Designing a nanobody against the acyl-coenzyme A thioesterase THEM4

Target, THEM4 from Bacillales: MDKLRKMLEGEENTFWEYLGCELITADANEAHIALEAKQHHTNVMGIVHGGVLTTLMDQAMGMVSMASRNMDSCVTTNLNVHFLSAMRQGRLEVKARIVHQAGRTITTQAEVRDSEGTLGCTATATFRVLRQQASDSGKA

Starting nanobody, numbered sequentially rather than by an antibody scheme: QVQLQESGGGLVQAGGSLRLSCAASGNISSIFFVGWYRQAPGKEREFVAGILVNLPVYADSVKGRFTISRDNAKNTVYLQMNSLKPEDTAVYYCAARVDPGGPLYWGQGTQVTVSS

Backbone model:
């Protein structure tokens, strides 16, 4: 509750807000987010940092995971990223989808493309669903 | 100080309408997710509807009957429930998640009872 209060009172920003992400759509099957990549997202060579791309894909895959599981919390347990092409300033489109799920484990895939449709990177990840009971036990 | 305060619950006839309010103690537009869950007697708590960043999302069981909205000036999220059925009878909880990886923070709940 103290963290919720601080956010409600404007005392803190989330990493999502700091990064500048935009949510386009999310449902039980897919999530689509975007980022207008600017100079501060790039390295000294003008190439978007791999960490930024990794974060975008992790967030999109996490969103689709939560959406498929009644907005329950999910935590990343594994993330594997392949950087395929250099990505520069401009609009980046991130799409994630559910690949498979069983029990509390969700396997997902994501891609980042630029405005011309060029595939810059891809990832797979696994998420563990945290039960509503885990959320209740955290209240103590 | 209560951070999320539900109101608007009550007794209503089947086919009727009810509007739930979740008043936040501050800036609701900065919250990653705010929404409604419900729990009927003997059942697990289930998702109803919410606002993910700026995107309304709905459980299949309420699509077309319930509408979620947010008034940023009043820091309040509303759940308009139309065409109510006895199966909608439950305690309705407002919940918020401040970031994608974080926990849900819960209100105290408000009872909705739909009589036939």
């Amino acid at each position: 509750m103290d963290k919720l209060r601080k956010m409600l009172e404007g005392e803190e920003n989330t990493f999502w807000e700091y990064l500048g992400c935009e949510l386009i759509t999310a449902d039980a099957n897919e999530a689509h987010i975007a980022l207008e990549a600017k100079q501060h997202h790039t390295n000294v060579m003008g190439i978007v940092h791999g960490g930024v791309l990794t974060t975008l894909m992790d967030q999109a895959m996490g969103m689709v995971s939560m959406a498929s599981r009644n907005m329950d919390s999910c935590v990343t347990t594994n993330l594997n990223v392949h950087f395929l092409s250099a990505m520069r300033q401009g609009r980046l489109e991130v799409k994630a989808r559910i690949v498979h799920q069983a029990g509390r484990t969700i396997t997902t895939q994501a891609e980042v493309r630029d405005s011309e449709g060029t595939l810059g990177c891809t990832a797979t990840a696994t998420f563990r669903v945290l039960r509503q009971q885990a959320s209740d036990s955290g209240k103590a | 100080q209560v951070q999320l305060q539900e109101s608007g619950g009550g007794l209503v006839q089947a086919g009727g309408s009810l509007r739930l309010s979740c008043a936040a103690s501050g800036n609701i537009s900065s919250i990653f997710f705010v929404g409604w869950y419900r729990q009927a007697p003997g059942k697990e708590r289930e998702f109803v509807a919410g606002i993910l960043v700026n995107l309304p999302v709905y459980a299949d069981s309420v699509k077309g009957r319930f509408t979620i909205s947010r008034d940023n000036a009043k820091n309040t999220v509303y759940l308009q429930m139309n065409s109510l059925k006895p199966e909608d009878t439950a305690v309705y909880y407002c919940a918020a998640r401040v970031d994608p990886g974080g926990p849900l923070y819960w209100g105290q709940g408000t009872q909705v009872t739909v009589s036939s």

All structures and effects on binding here are computed, and none has been tested by experiment.

1. Were the binder to carry S30A/L104I, how would it fare against the baseline, our best design so far? Likely on par, so the starting design stays. In CDR1, alanine gives up the serine's hydrogen bond to the backbone of target M7, while in CDR3, I104 settles closer against target Q132. Small gains and losses may cancel.

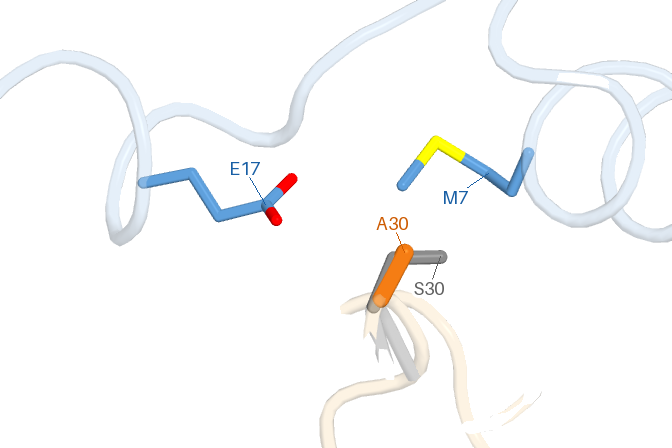
S30A beside target M7 and E17, with the old side chain gray, the new one orange and target residues blue. Here and below, any dashes link polar atoms that lie close in one sampled model; the discussion ignores those that don't recur across predictions.

2. Any binding penalty from G26K/V98W? Yes, a large one is predicted, and no reliable complex emerges. Binder G26 only grazes target L8, but V98 in CDR3 rests against target K3, L4 and M7. Tryptophan may be too bulky for that helix surface, though the lysine could also be responsible.

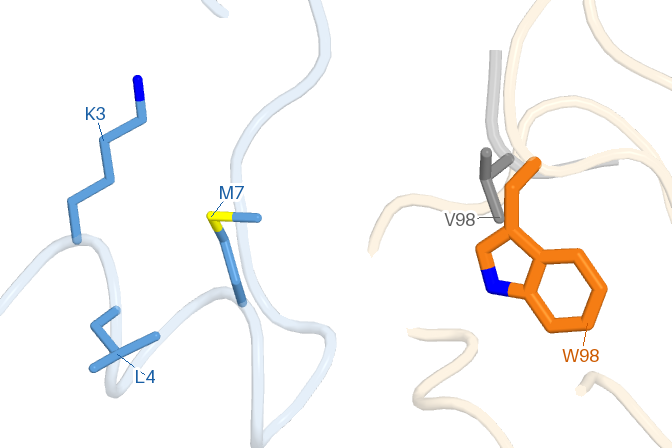
V98W with target K3, L4 and M7.

3. Can the G26M/N27F candidate out-bind the baseline? No, it is predicted to fall far short, with no dependable placement. Binder N27 in CDR1 ordinarily shares a backbone hydrogen bond with target L8. Phenylalanine has the same backbone atoms, but replacing a flexible glycine and its neighbor may reshape the loop that presents them.

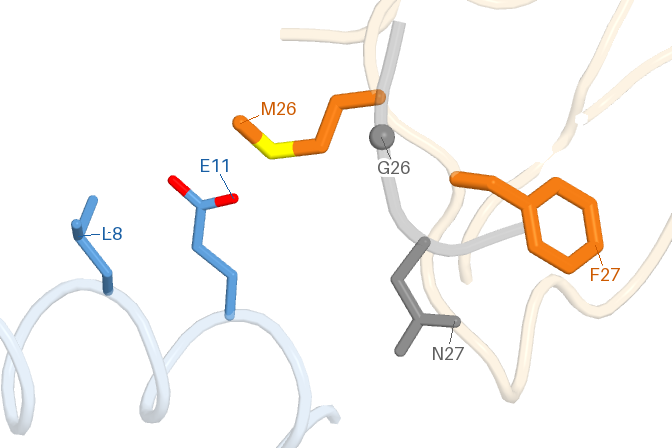
G26M and N27F near target L8 and E11.

4. How would a binder carrying V53L/Y105Q fare? Likely far worse than the baseline, and its position on the target is uncertain. Binder V53 in CDR2 touches target W16 and L23, and Y105 in CDR3 covers target M1 and L4. Leucine keeps the first patch hydrophobic, whereas glutamine removes a ring from the second, making it the more natural suspect.

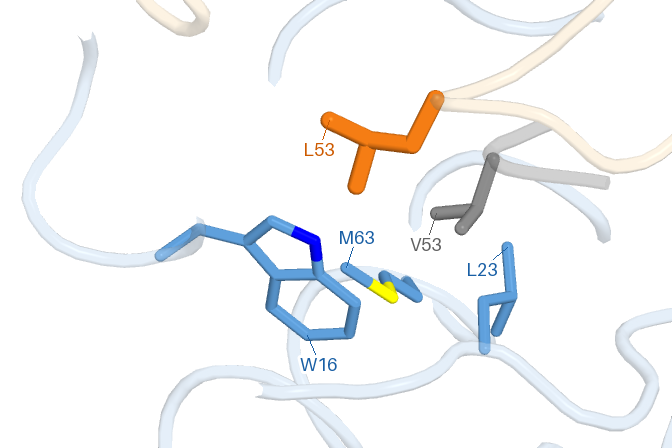
V53L with target W16, L23 and M63.

5. Does S30A/V53L cost any binding? No penalty is predicted, and no bonus either, so the baseline stands. Binder L53 meets target W16 and L23 just as valine does, and A30 again loses the hydrogen bond to target M7. Since leucine is tolerated here, suspicion in the previous candidate shifts further toward Y105Q.

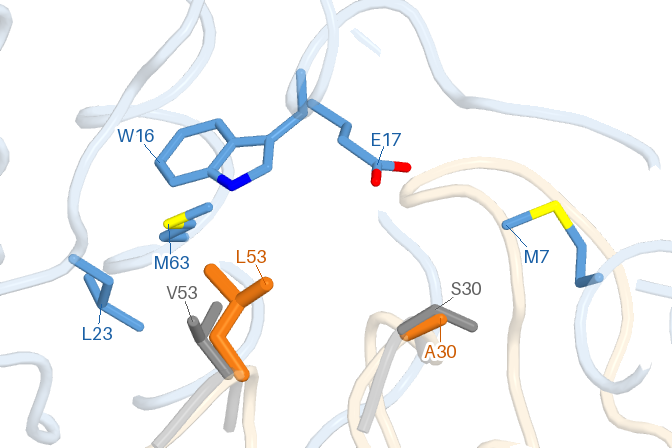
S30A and V53L among target M7, W16, E17, L23 and M63.

6. Can F33L/V53L bind better than the baseline? No, it is predicted to do far worse, without a convincing pose. Binder F33 in CDR1 lies against target M71, and aromatic rings pair well with methionine. With V53L already tolerated once, losing that ring is the likelier cause.

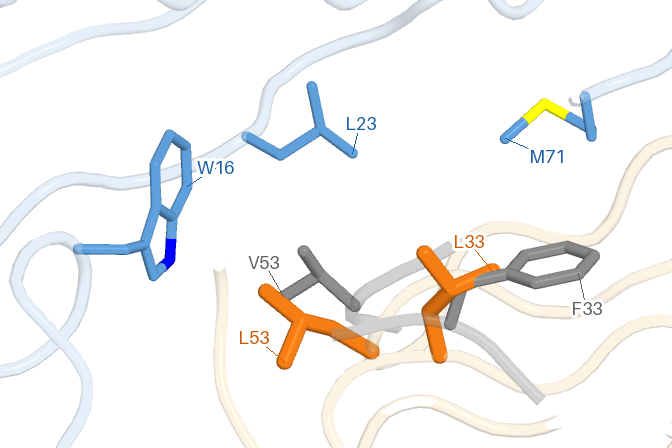
F33L and V53L laid onto the earlier design's pose, with target W16, L23 and M71.

7. Were the binder given I31F/V53W, how would it compare? Likely far worse, with no trustworthy complex. Binder I31 in CDR1 fits against target M7 and L8, and V53 against target W16 and L23. Both replacements are hydrophobic but considerably larger, so crowding at either site is plausible.

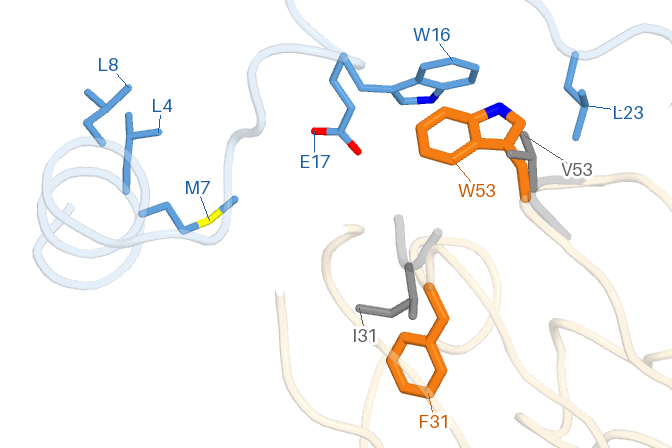
I31F and V53W with target L4, M7, L8, W16, E17 and L23.

8. Is there a binding penalty for L55F/Y105W? Yes, a heavy one is predicted, and the docking becomes uncertain. Binder L55 in CDR2 lies on target strand residues L23, T25 and A26, and Y105 on target M1 and L4. These surfaces may lack room for larger side chains, but the two mutations cannot be separated.

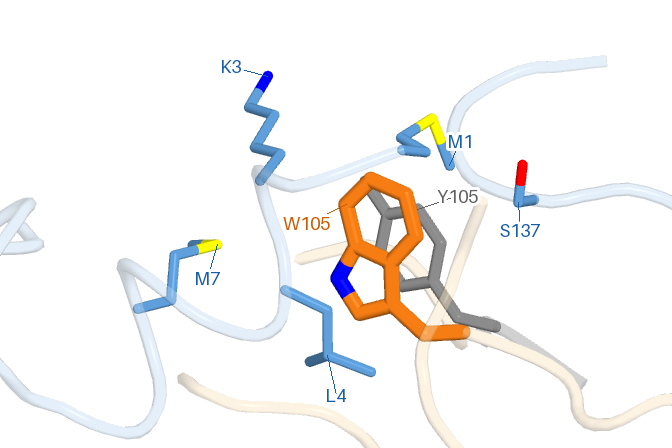
Y105W with target M1, K3, L4, M7 and S137.

9. Can G26Y/N27F out-bind the baseline? No, it is expected to fall far short, with no reliable pose. This is another bulky pair where the binder's backbone bonds to target L8. Both such candidates replace G26 and include N27F, so either change could be disturbing the loop.

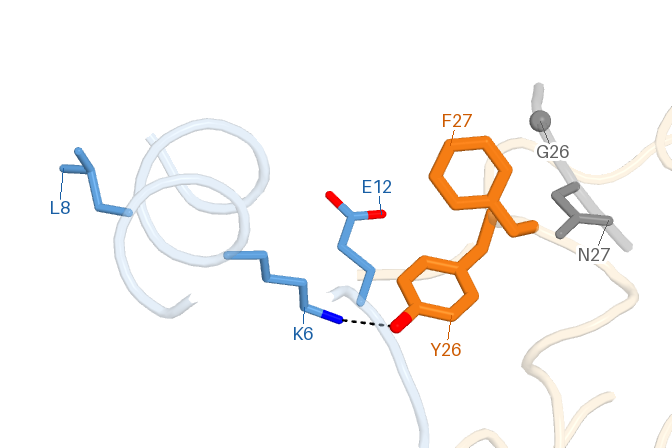
G26Y and N27F near target K6, L8 and E12.

10. How would the binder fare with I31H/R97Y? Likely far worse, and it cannot be placed with confidence. Histidine brings a polar ring to the hydrophobic target M7 and L8. Tyrosine displaces the CDR3 arginine that hydrogen-bonds to target S73 and the backbone of M71. Either could be costly.

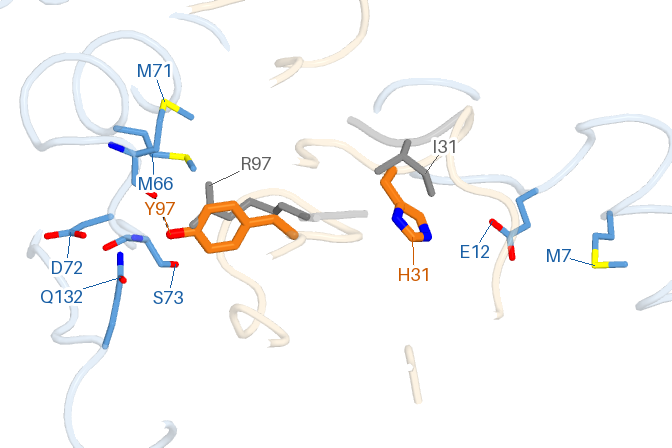
I31H and R97Y with target M7, E12, M66, M71, D72, S73 and Q132.

11. Any binding penalty from I31L/P100F? None; a bonus is predicted, and this candidate becomes the baseline. Binder P100 in CDR3 scarcely reaches target M66, whereas phenylalanine lies against target Q59, G62 and M66. Glycine has no side chain, which may leave a hollow for the ring. Binder L31 keeps target L8 but loses M7, so F100 seems the likelier source of the gain.

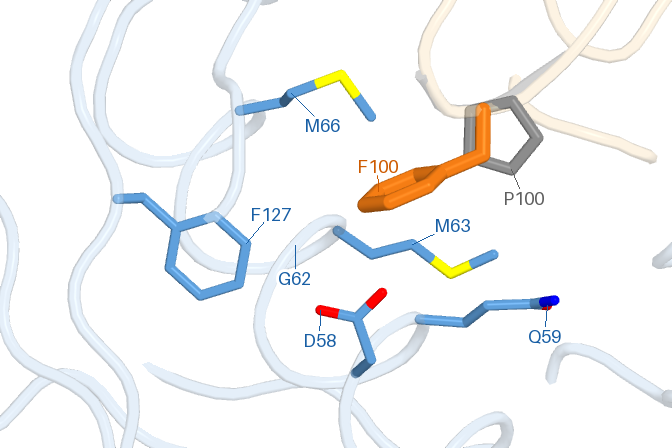
P100F with target D58, Q59, G62, M63, M66 and F127.

12. Can L52G/F100P/Y105N out-bind this baseline? No, it is predicted to fall far short, leaving no credible pose. Glycine removes the CDR2 leucine that touches target L23 and M71, proline takes away the new ring, and asparagine strips the cover from target M1 and L4. So much lost hydrophobic surface probably explains the drop.

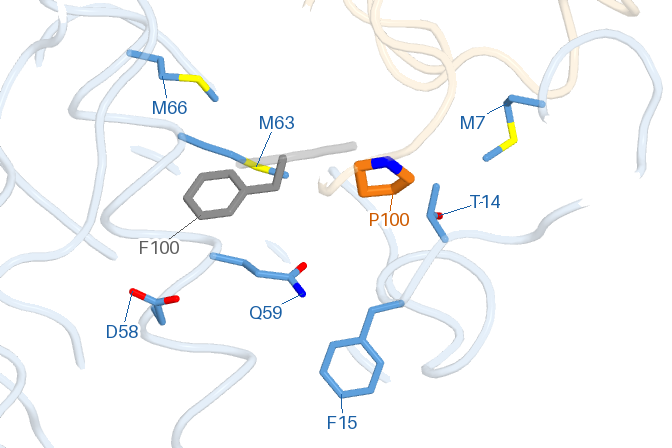
F100P laid onto the earlier design's pose, with target M7, T14, F15, D58, Q59, M63 and M66.

13. Were CDR3 to carry R97F/V98L/G101M, how would the binder fare? Likely better, and all three mutations carry forward. Binder F97 trades arginine's hydrogen bonds for packing on target M66 and S73, and L98 keeps valine's contacts with target K3, L4 and M7. Binder M101 reaches target V75, where glycine has no lasting contact. Added hydrophobic contact plausibly helps, though no single mutation can claim the gain.

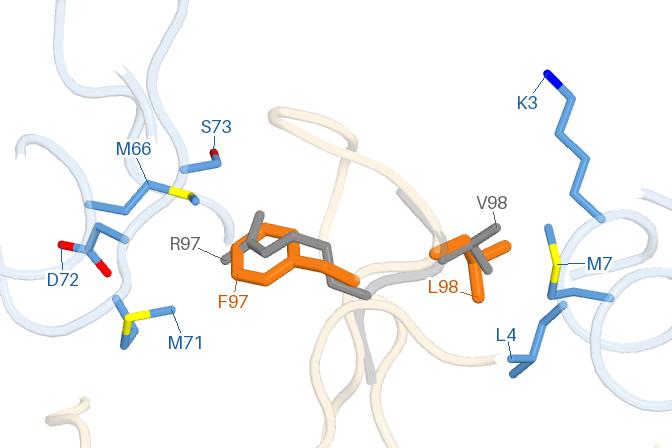
R97F and V98L with target K3, L4, M7, M66, M71, D72 and S73.

14. Does S29R/M101G carry a binding penalty? Yes, one is predicted. Binder position 29 in CDR1 makes no steady contact as either serine or arginine, while G101 only brushes target S73, C74 and V75. Losing methionine's fit against V75 is the probable cause, despite a regained backbone hydrogen bond from binder G102 to target S73.

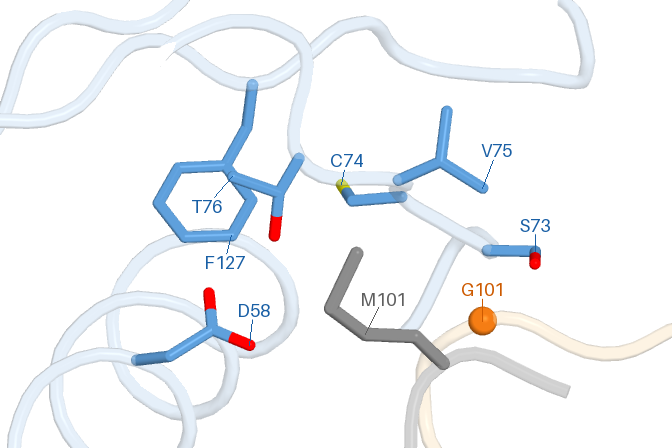
M101G with target D58, S73, C74, V75, T76 and F127.

15. Can L31I/F33L beat the baseline? No, it is predicted to fall short. Binder I31 still touches target L8 and L33 still touches target M71, so the direct contacts explain little. Nearby, binder A24 loses target L8 and binder L98 loses target L4. Both candidates with F33L do worse, hinting that the ring matters.

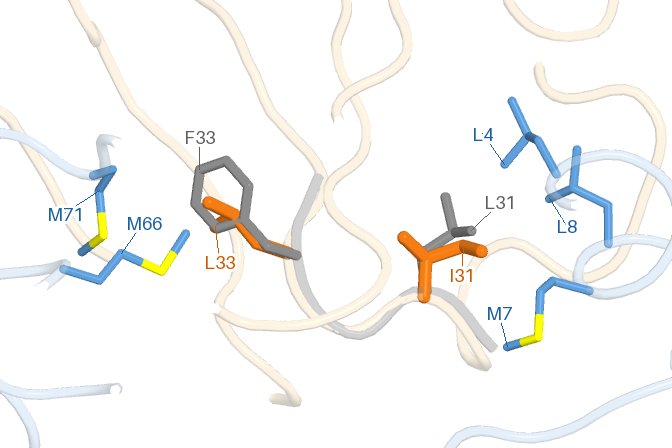
L31I and F33L with target L4, M7, L8, M66 and M71.

16. How would a binder with F97L/F100D compare? Likely far worse. Binder L97 just skims target M66 and S73, and D100 largely loses the ring's contacts with target D58, Q59, G62 and M66. Aspartate also puts a negative charge near the acidic D58, which may add repulsion to the lost packing.

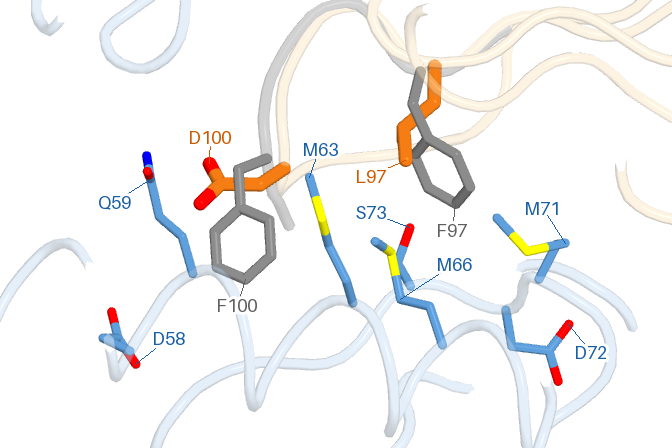
F97L and F100D with target D58, Q59, M63, M66, M71, D72 and S73.

17. Any binding penalty from F32N/D99G/L104P? Yes, a penalty is predicted. Binder F32 in CDR1 sits against target W16 and M63, while asparagine touches T14 instead. Binder positions 99 and 104 have little contact before or after, so the missing ring is the leading explanation, although glycine and proline may also alter CDR3's shape.

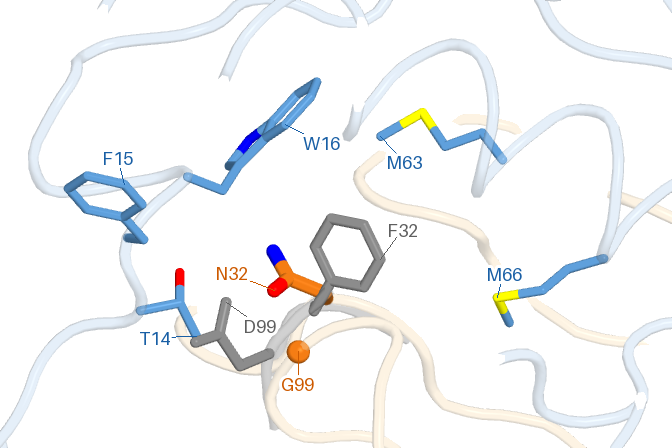
F32N and D99G with target T14, F15, W16, M63 and M66.

18. Can F97K/L104A out-bind the baseline? Yes, it is predicted to, and both mutations are kept. Binder K97 still lies on target M66 and now hydrogen-bonds to target S73, as does the backbone of binder G102. Lysine's long carbon chain and polar tip seem suited to this mixed surface. Position 104 only grazes target Q132 either way, so its contribution is unclear.

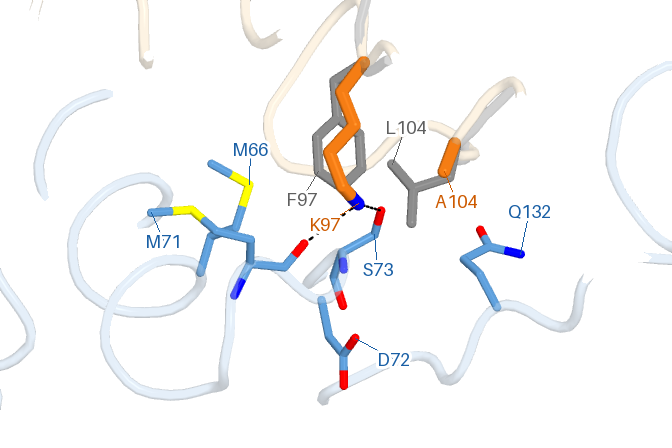
F97K and L104A with target M66, M71, D72, S73 and Q132.

This last candidate is the best overall. It carries I31L/R97K/V98L/P100F/G101M/L104A, has a confidently modeled interface, and is predicted to bind far better than the starting design.

Final nanobody: QVQLQESGGGLVQAGGSLRLSCAASGNISSLFFVGWYRQAPGKEREFVAGILVNLPVYADSVKGRFTISRDNAKNTVYLQMNSLKPEDTAVYYCAAKLDFMGPAYWGQGTQVTVSS

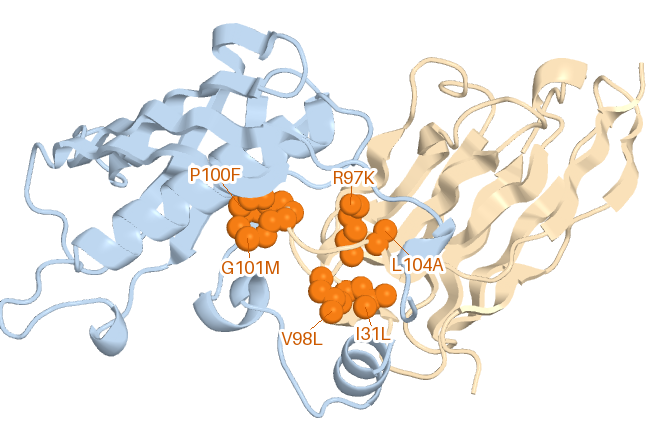
The final complex, with the target pale blue, the binder pale orange and side chains that differ from the start as orange spheres.

What does this target want from a binder? The predictions favor well-fitted hydrophobic contact, especially from CDR3: phenylalanine at binder position 100 against target D58, Q59, G62, M66 and F127, and methionine at 101 against target V75. At binder position 97 they favor a long side chain such as lysine, able to pack on target M66 while hydrogen-bonding to S73.

They also favor keeping binder F32 on target W16 and M63, F33 on target M71, and Y105 on target M1 and L4. Medium-sized aliphatic side chains suit binder positions 31 and 98 along the target's first helix, and 52, 53 and 55 around target L23. Binder S30 appears more forgiving.

The changes to avoid are bulky residues at binder positions 26 and 27, large rings at 31, 53, 55 or 98, a negative charge at 100, and replacement of the aromatic residues at 32, 33, 100 or 105. Because every candidate combines mutations, these preferences remain inferences.